A glutamate on a helix, with a lysine next door and more glutamates a turn or two away, marks this site on a DUF305 domain-containing protein from Caulifigura coniformis. The binder is an antibody Fv. Every structure and binding outcome here is predicted, not measured.

Target: MVKSMSEMNDMMAKHLGKKDPEFEKRFIDLMIPHHEGAVVMAQQALKEANRPELKKMAEEIIAAQEKEIEQLKKWRRDWYGQKQP

Starting design: VH: EVQLLESGGGLVQPGGSLRLSCAASGFTSNIHSINWVRQAPGKGLEWVSSINLALGDKYYADSLKGRFTISRDNSKNTLYLQMNSLRAEDTAVYYCARTKFLALDIWGQGTLVTVSS VL: QSVLTQPPSASGTPGQRVTISCTGTSSKAEGFSGMSWYQQLPGTAPKLLIYGDDERASGVPNRFSGSKSGTSASLAISGLRSEDFADYYCGTLDLTTLKRVFGGGTRLEIK

Here is the predicted structure of the unmutated complex.
Amino acid sequence: MVKSMSEMNDMMAKHLGKKDPEFEKRFIDLMIPHHEGAVVMAQQALKEANRPELKKMAEEIIAAQEKEIEQLKKWRRDWYGQKQP
Amino acid sequence: EVQLLESGGGLVQPGGSLRLSCAASGFTSNIHSINWVRQAPGKGLEWVSSINLALGDKYYADSLKGRFTISRDNSKNTLYLQMNSLRAEDTAVYYCARTKFLALDIWGQGTLVTVSS
Amino acid sequence: QSVLTQPPSASGTPGQRVTISCTGTSSKAEGFSGMSWYQQLPGTAPKLLIYGDDERASGVPNRFSGSKSGTSASLAISGLRSEDFADYYCGTLDLTTLKRVFGGGTRLEIK
Repeated sequence: MVKSMSEMNDMMAKHLGKKDPEFEKRFIDLMIPHHEGAVVMAQQALKEANRPELKKMAEEIIAAQEKEIEQLKKWRRDWYGQKQP
Repeated sequence: EVQLLESGGGLVQPGGSLRLSCAASGFTSNIHSINWVRQAPGKGLEWVSSINLALGDKYYADSLKGRFTISRDNSKNTLYLQMNSLRAEDTAVYYCARTKFLALDIWGQGTLVTVSS
Repeated sequence: QSVLTQPPSASGTPGQRVTISCTGTSSKAEGFSGMSWYQQLPGTAPKLLIYGDDERASGVPNRFSGSKSGTSASLAISGLRSEDFADYYCGTLDLTTLKRVFGGGTRLEIK
């Protein structure tokens, strides 16, 4: 379990890569689905956790991550959304 | 952007059944929940049911459990509310709405269900 | 739903500031998500104004603001306009049951 999550983290870092003209676009495009995954995990924690402290943390994760997703999507549109085929 | 459109409302007799549809368009992610909320004429909002699109979990208001069933048809990007054993007090405008930010951020226009003899 | 209590009505004149309260009636106040507020203009679907107690939804003017203290939340509308005539609902998610609740609604009259 921990090893497979570490491998996934390594793959994300590899895909993100180093500075180039497309780096910021890649960051946005990778970070949105990463945040969406965190939201889904937090939704499951709201359902399955017994400890109120963990449920409260899950609520905070959902709220913060969805706000960041909205900001990332706004930047994606503002910086790159004018490109048409 | 994201839009929700309800349909399937109409006149039905007590004891009858009706299936409402919520057509979703513009969805770019399936991590949100979709809710049914109703409003009887001249009354307030009453939450009815929800389905988490990512996890598949379904929730129902206690007073309606067992008579209404929420479901999803992924091939048609459509949610349904099956309403059975309808009563006069089920008369309402039925809205579908998306959960985001733990709130209901996008609402459809509503569809009227009238339960009358 | 008896969990969230709102006054049935409020009123004001154009330019005035009004507040609408929403008070929890359960010791589960800390077990609820942040408060949300909805505007329902006559004959229309509800529209989200405020989420997370005090965050404005996209496109909502800053004359709408929300706050929360203890089990009580408030929607404030400054610079009141005739088009603000509507019903206003508070709502929240019960984090224990994952079921939603709404207040009974407040009808705002503009003189």

HC and LC mark the binder's heavy and light chains, each numbered sequentially; residues without a chain label are the target's. That glutamate, E66, starts out hydrogen-bonded to HC H32 and the backbone of HC F101. Each round builds on the running best, initially this design.

Problem: If we introduce HC S29K/F101D, should we expect the binder to improve?

Solution: No, expect a decline. HC K29 only grazes E36, where serine made a hydrogen bond. In CDR-H3, HC D101 keeps the backbone bond to E66 but loses the ring's packing against K67 and E70. It also sets a negative charge beside E66, a plausible cost.

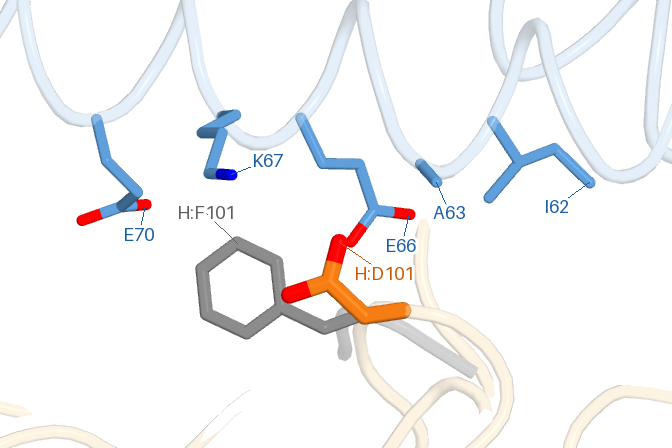
HC F101D near E66, K67 and E70, with the old side chain gray, the new one orange and target residues blue. Each close-up shows one of several predicted models, with close polar atoms joined by dashes; a bond that most other predictions lack is treated as absent in the text.

Problem: Suppose the running best acquires HC S29K/L55N and LC T96W. Which way does binding move?

Solution: Probably nowhere, the prediction says. HC K29 now forms a salt bridge with E36, and LC W96 lies against N50, P52 and K55. But HC N55 gives up leucine's packing on V40, Q43 and Q44, and nearby hydrogen bonds disappear. Gains and losses may cancel.

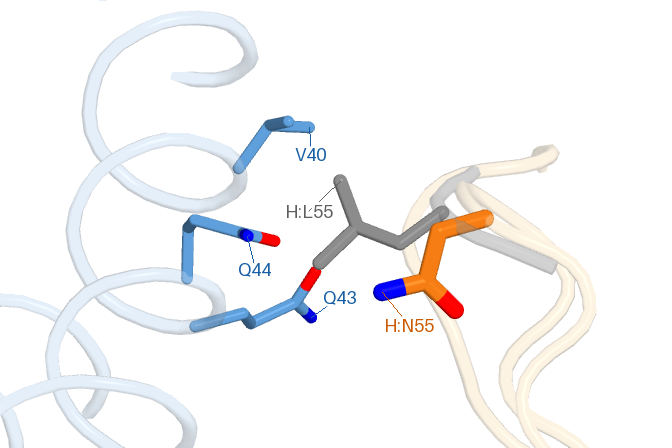
HC L55N beside V40, Q43 and Q44.

Problem: How does HC K100Y fare against the running best?

Solution: It is predicted to fare better, and is carried forward. The CDR-H3 lysine made a salt bridge with E70; tyrosine hydrogen-bonds to E70 and packs against both it and E66. Covering the glutamates' carbon stems seems worth more than the charge pair, even though HC H32 loses its bond to E66.

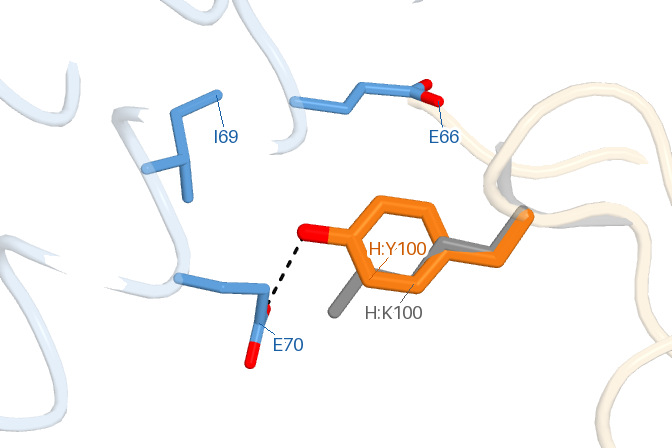
HC K100Y beside E66, I69 and E70.

Problem: How is binding affected by HC Y100L/F101G?

Solution: Negatively, in the prediction. Leucine still touches E66 but loses E70, and glycine keeps only the backbone bond to E66. Removing both rings uncovers much of this helix face, which likely outweighs small packing gains elsewhere.

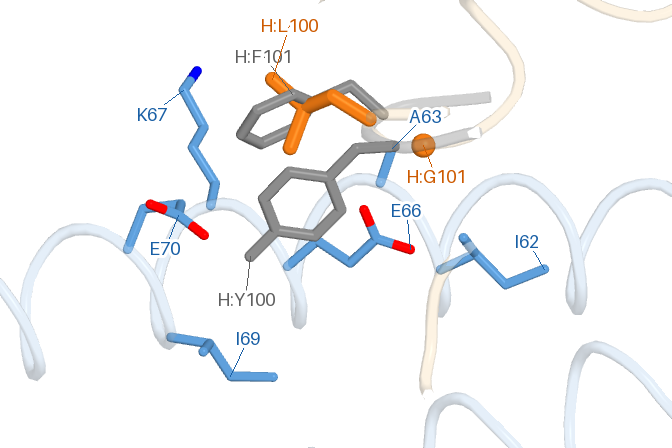
HC Y100L/F101G facing E66, K67 and E70.

Problem: Should we expect LC S33Y/T96L/L98N to improve the binder?

Solution: No, expect a steep decline. The variant cannot be placed reliably on the target, so there are no new contacts to read. Previously LC S33 sat against E59, LC T96 brushed K55, and LC L98 covered L46 and K47. Crowding E59 or losing that leucine could be responsible.

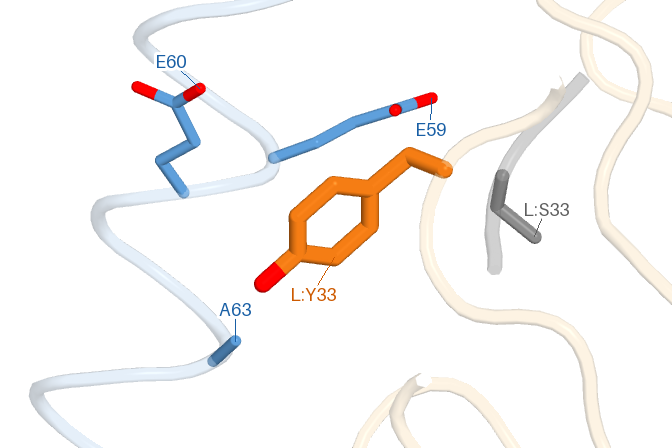
LC S33Y near E59, E60 and A63.

Problem: If the running best acquires LC E30Y, which way does binding move?

Solution: Predicted binding stays about flat, and the swap is not kept. The CDR-L1 glutamate had no stable partner, while tyrosine reaches P52, E53 and K56. Extra contact at this edge of the site apparently adds little.

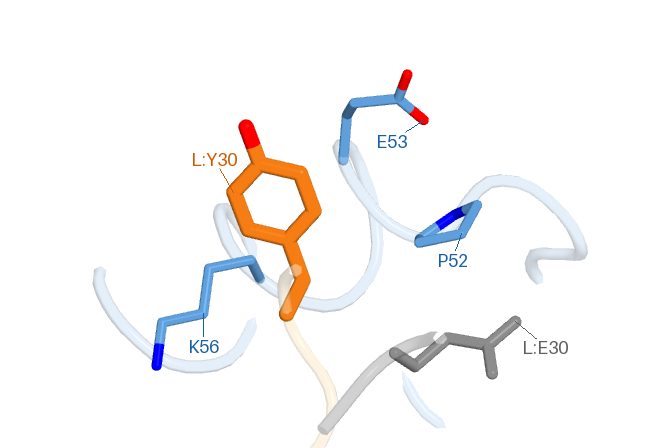
LC E30Y near P52, E53 and K56, with the old binder laid onto the new pose.

Problem: How does LC K28N/G34R compare with the running best?

Solution: It is predicted to fare better, and both swaps stay. LC 28 makes no lasting target contact either way. LC R34 keeps glycine's backbone bond to E59, and neighboring LC S33 gains a hydrogen bond there. Arginine suits these acidic surroundings, but no salt bridge appears, and the credit cannot be divided.

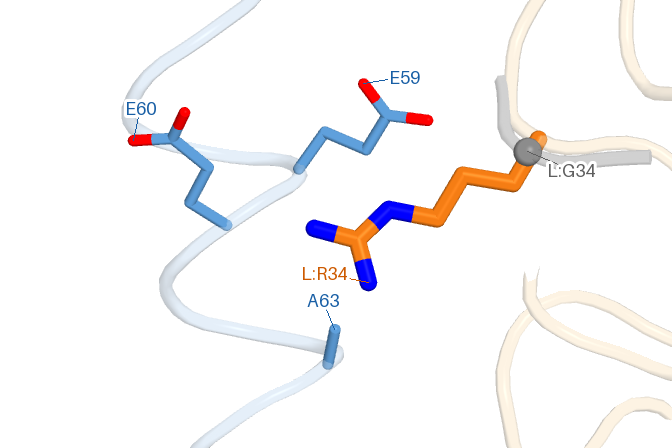
LC G34R near E59, E60 and A63.

Problem: What does HC I31Y/N52I/Y100R do to binding?

Solution: It sharply lowers predicted binding. HC Y31 extends to E66 and I69, and HC R100 trades tyrosine's hydrogen bond for a salt bridge with E70. However, HC I52 cannot make asparagine's hydrogen bond to Q43, and HC F101 slips off E70. Those losses may dominate.

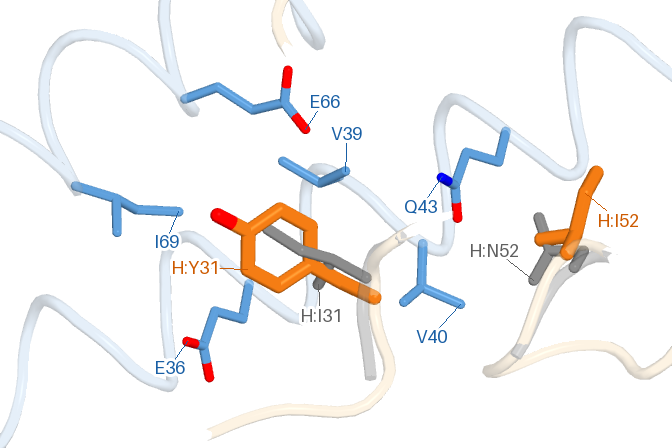
HC I31Y/N52I near E36, V39, Q43, E66 and I69.

Problem: If we introduce HC F101Y and LC S33R, should the binder improve?

Solution: No, expect a large decline, with no dependable pose to inspect. The phenylalanine lay across E66, K67 and E70, and the serine hydrogen-bonded to E59. Both enlargements tried at LC 33 accompany a lost pose, hinting at tight space, though neither is tested alone.

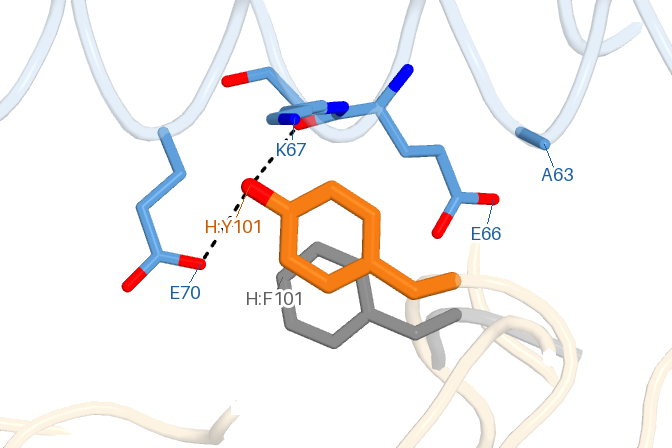
HC F101Y near E66, K67 and E70.

Problem: Give the running best HC L102N and LC R34H/E55P. Where does binding go?

Solution: Far downward, by prediction. Polar HC N102 leaves the patch on E59 and I62 that leucine covered. LC H34 loses the backbone bond to E59, and LC P55 cannot replace the salt bridge with K67. HC F101 also shifts from E66 and E70 toward I62 and A63. Any of these could hurt.

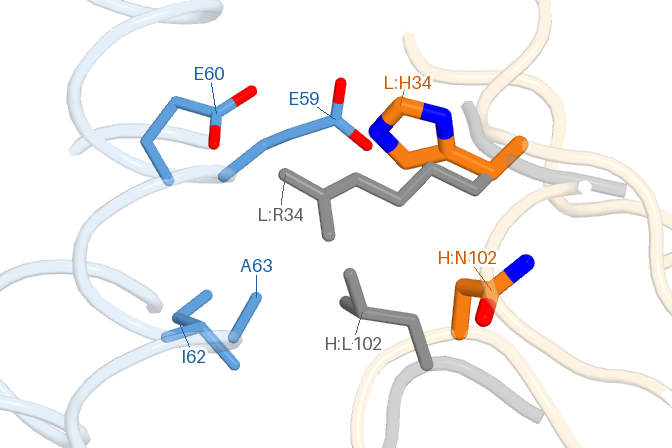
HC L102N and LC R34H near E59, E60, I62 and A63.

Problem: How does the variant with HC D57S and LC T96N/R100W fare?

Solution: It is predicted to fare better, and becomes the running best. HC S57 still touches K47 but gives up the salt bridge. LC N96 just brushes K55, and LC 100 has no stable target contact before or after. The benefit may be indirect: LC S33 and LC R34 now pack against E59, and the arginine forms a salt bridge with it.

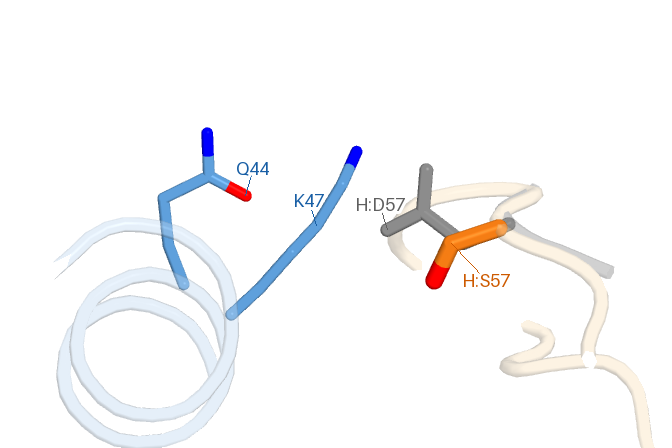
HC D57S beside Q44 and K47.

Problem: How is binding affected by HC Y100K and LC R34S?

Solution: Predicted binding falls. Lysine regains the salt bridge with E70, but loses the packing on E66 and sits near positively charged K73. LC S34 holds E59 by its backbone alone. The result agrees with the earlier preference for tyrosine, though either swap may contribute.

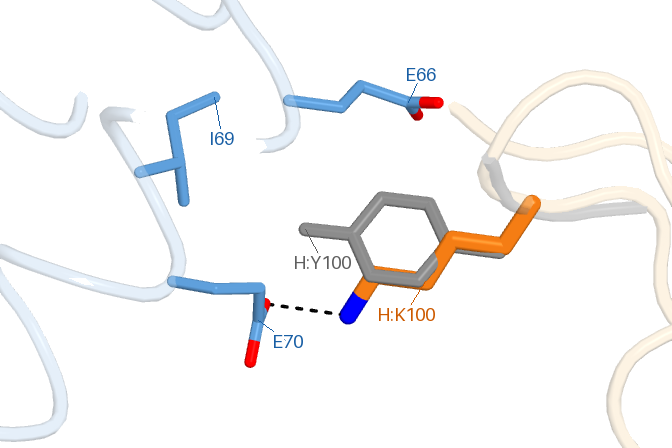
HC Y100K beside E66, I69 and E70.

Problem: Should we expect an improvement from HC S57A/Y59F/Y100W?

Solution: No, expect a marked decline. HC A57 and HC F59 both rest against K47, while HC W100 keeps tyrosine's contacts and adds I69. These contacts do not explain the drop. The lost hydroxyls or the bulkier ring might matter.

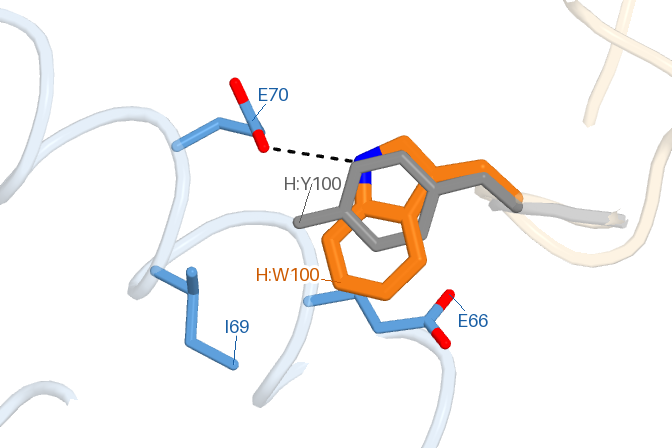
HC Y100W beside E66, I69 and E70.

Problem: If the running best acquires HC L102Y, which direction does binding take?

Solution: Steeply downward, the prediction says. Tyrosine covers E59, I62 and A63 as leucine did, and adds a hydrogen bond to the E59 backbone. Yet LC R34 loses its backbone bond to E59, and LC S33 its packing there. The larger ring probably disturbs the neighboring loop's hold.

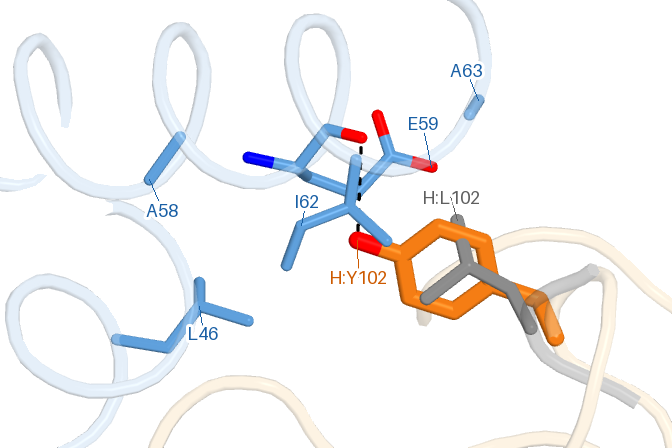
HC L102Y among L46, E59, I62 and A63.

Problem: How does the variant with HC L55H and LC L95F compare?

Solution: It is predicted to fare much worse. HC H55 leaves V40 and only skims Q43, Q44 and K47, although HC S57 gains a hydrogen bond to K47. LC F95 keeps leucine's contacts with L46, K55 and E59, but LC S33 and LC R34 stop packing on E59, and HC L102 leaves A63. Both lost coverage and crowding are plausible.

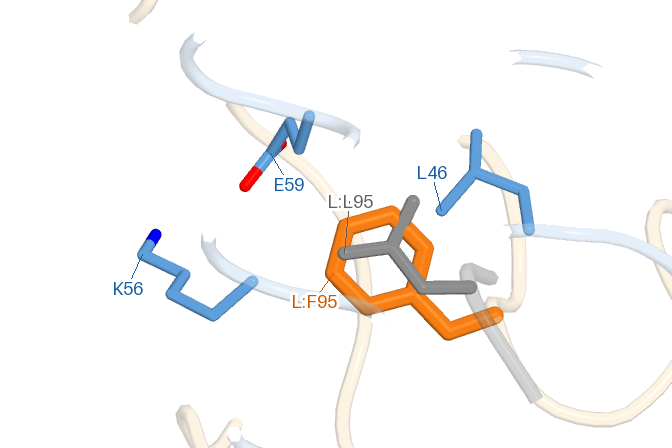
LC L95F near L46, K56 and E59.

Problem: What does LC R34H do to binding?

Solution: Predicted binding drops sharply, and no trustworthy pose emerges. Arginine offered E59 a backbone bond, packing and a salt bridge. Histidine is shorter and mostly neutral, but missing charge cannot be the whole story, since glycine and serine both allowed a pose. Its ring may simply fit badly.

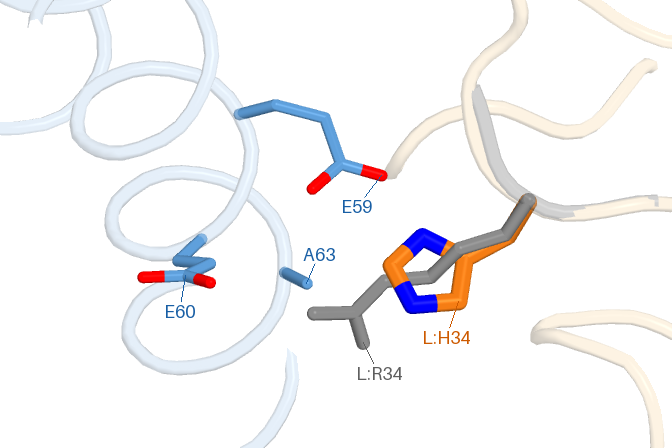
LC R34H near E59, E60 and A63, with the variant laid onto the earlier design's pose.

The overall best carries HC D57S/K100Y and LC K28N/G34R/T96N/R100W. It is predicted to bind far better than the start, with moderate confidence in its interface.

Final design: VH: EVQLLESGGGLVQPGGSLRLSCAASGFTSNIHSINWVRQAPGKGLEWVSSINLALGSKYYADSLKGRFTISRDNSKNTLYLQMNSLRAEDTAVYYCARTYFLALDIWGQGTLVTVSS VL: QSVLTQPPSASGTPGQRVTISCTGTSSNAEGFSRMSWYQQLPGTAPKLLIYGDDERASGVPNRFSGSKSGTSASLAISGLRSEDFADYYCGTLDLNTLKWVFGGGTRLEIK

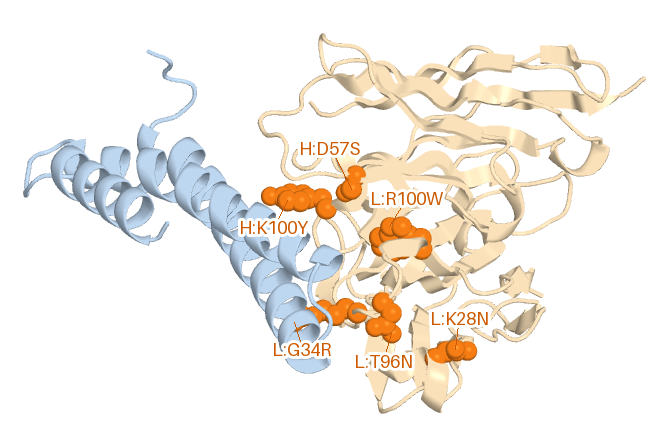
The final complex, with the target pale blue, the binder pale orange and side chains changed from the start as orange spheres.

The predictions favor rings across E66, K67 and E70: tyrosine at HC 100, where it beats lysine in a direct comparison, and phenylalanine at HC 101. Around E59 they favor a close fit, with leucine at HC 102, a small serine at LC 33 and arginine at LC 34. Single swaps argue against tyrosine at HC 102 and histidine at LC 34.

Evidence elsewhere comes from combined swaps. It favors keeping leucines at HC 55 for V40 and at LC 95 and LC 98 for L46, asparagine at HC 52 for Q43, and glutamate at LC 55 for K67. The salt bridge to K47 appears dispensable. Avoid negative charge beside E66, and avoid bulk that loosens the hold on E59, even when it brings a new contact.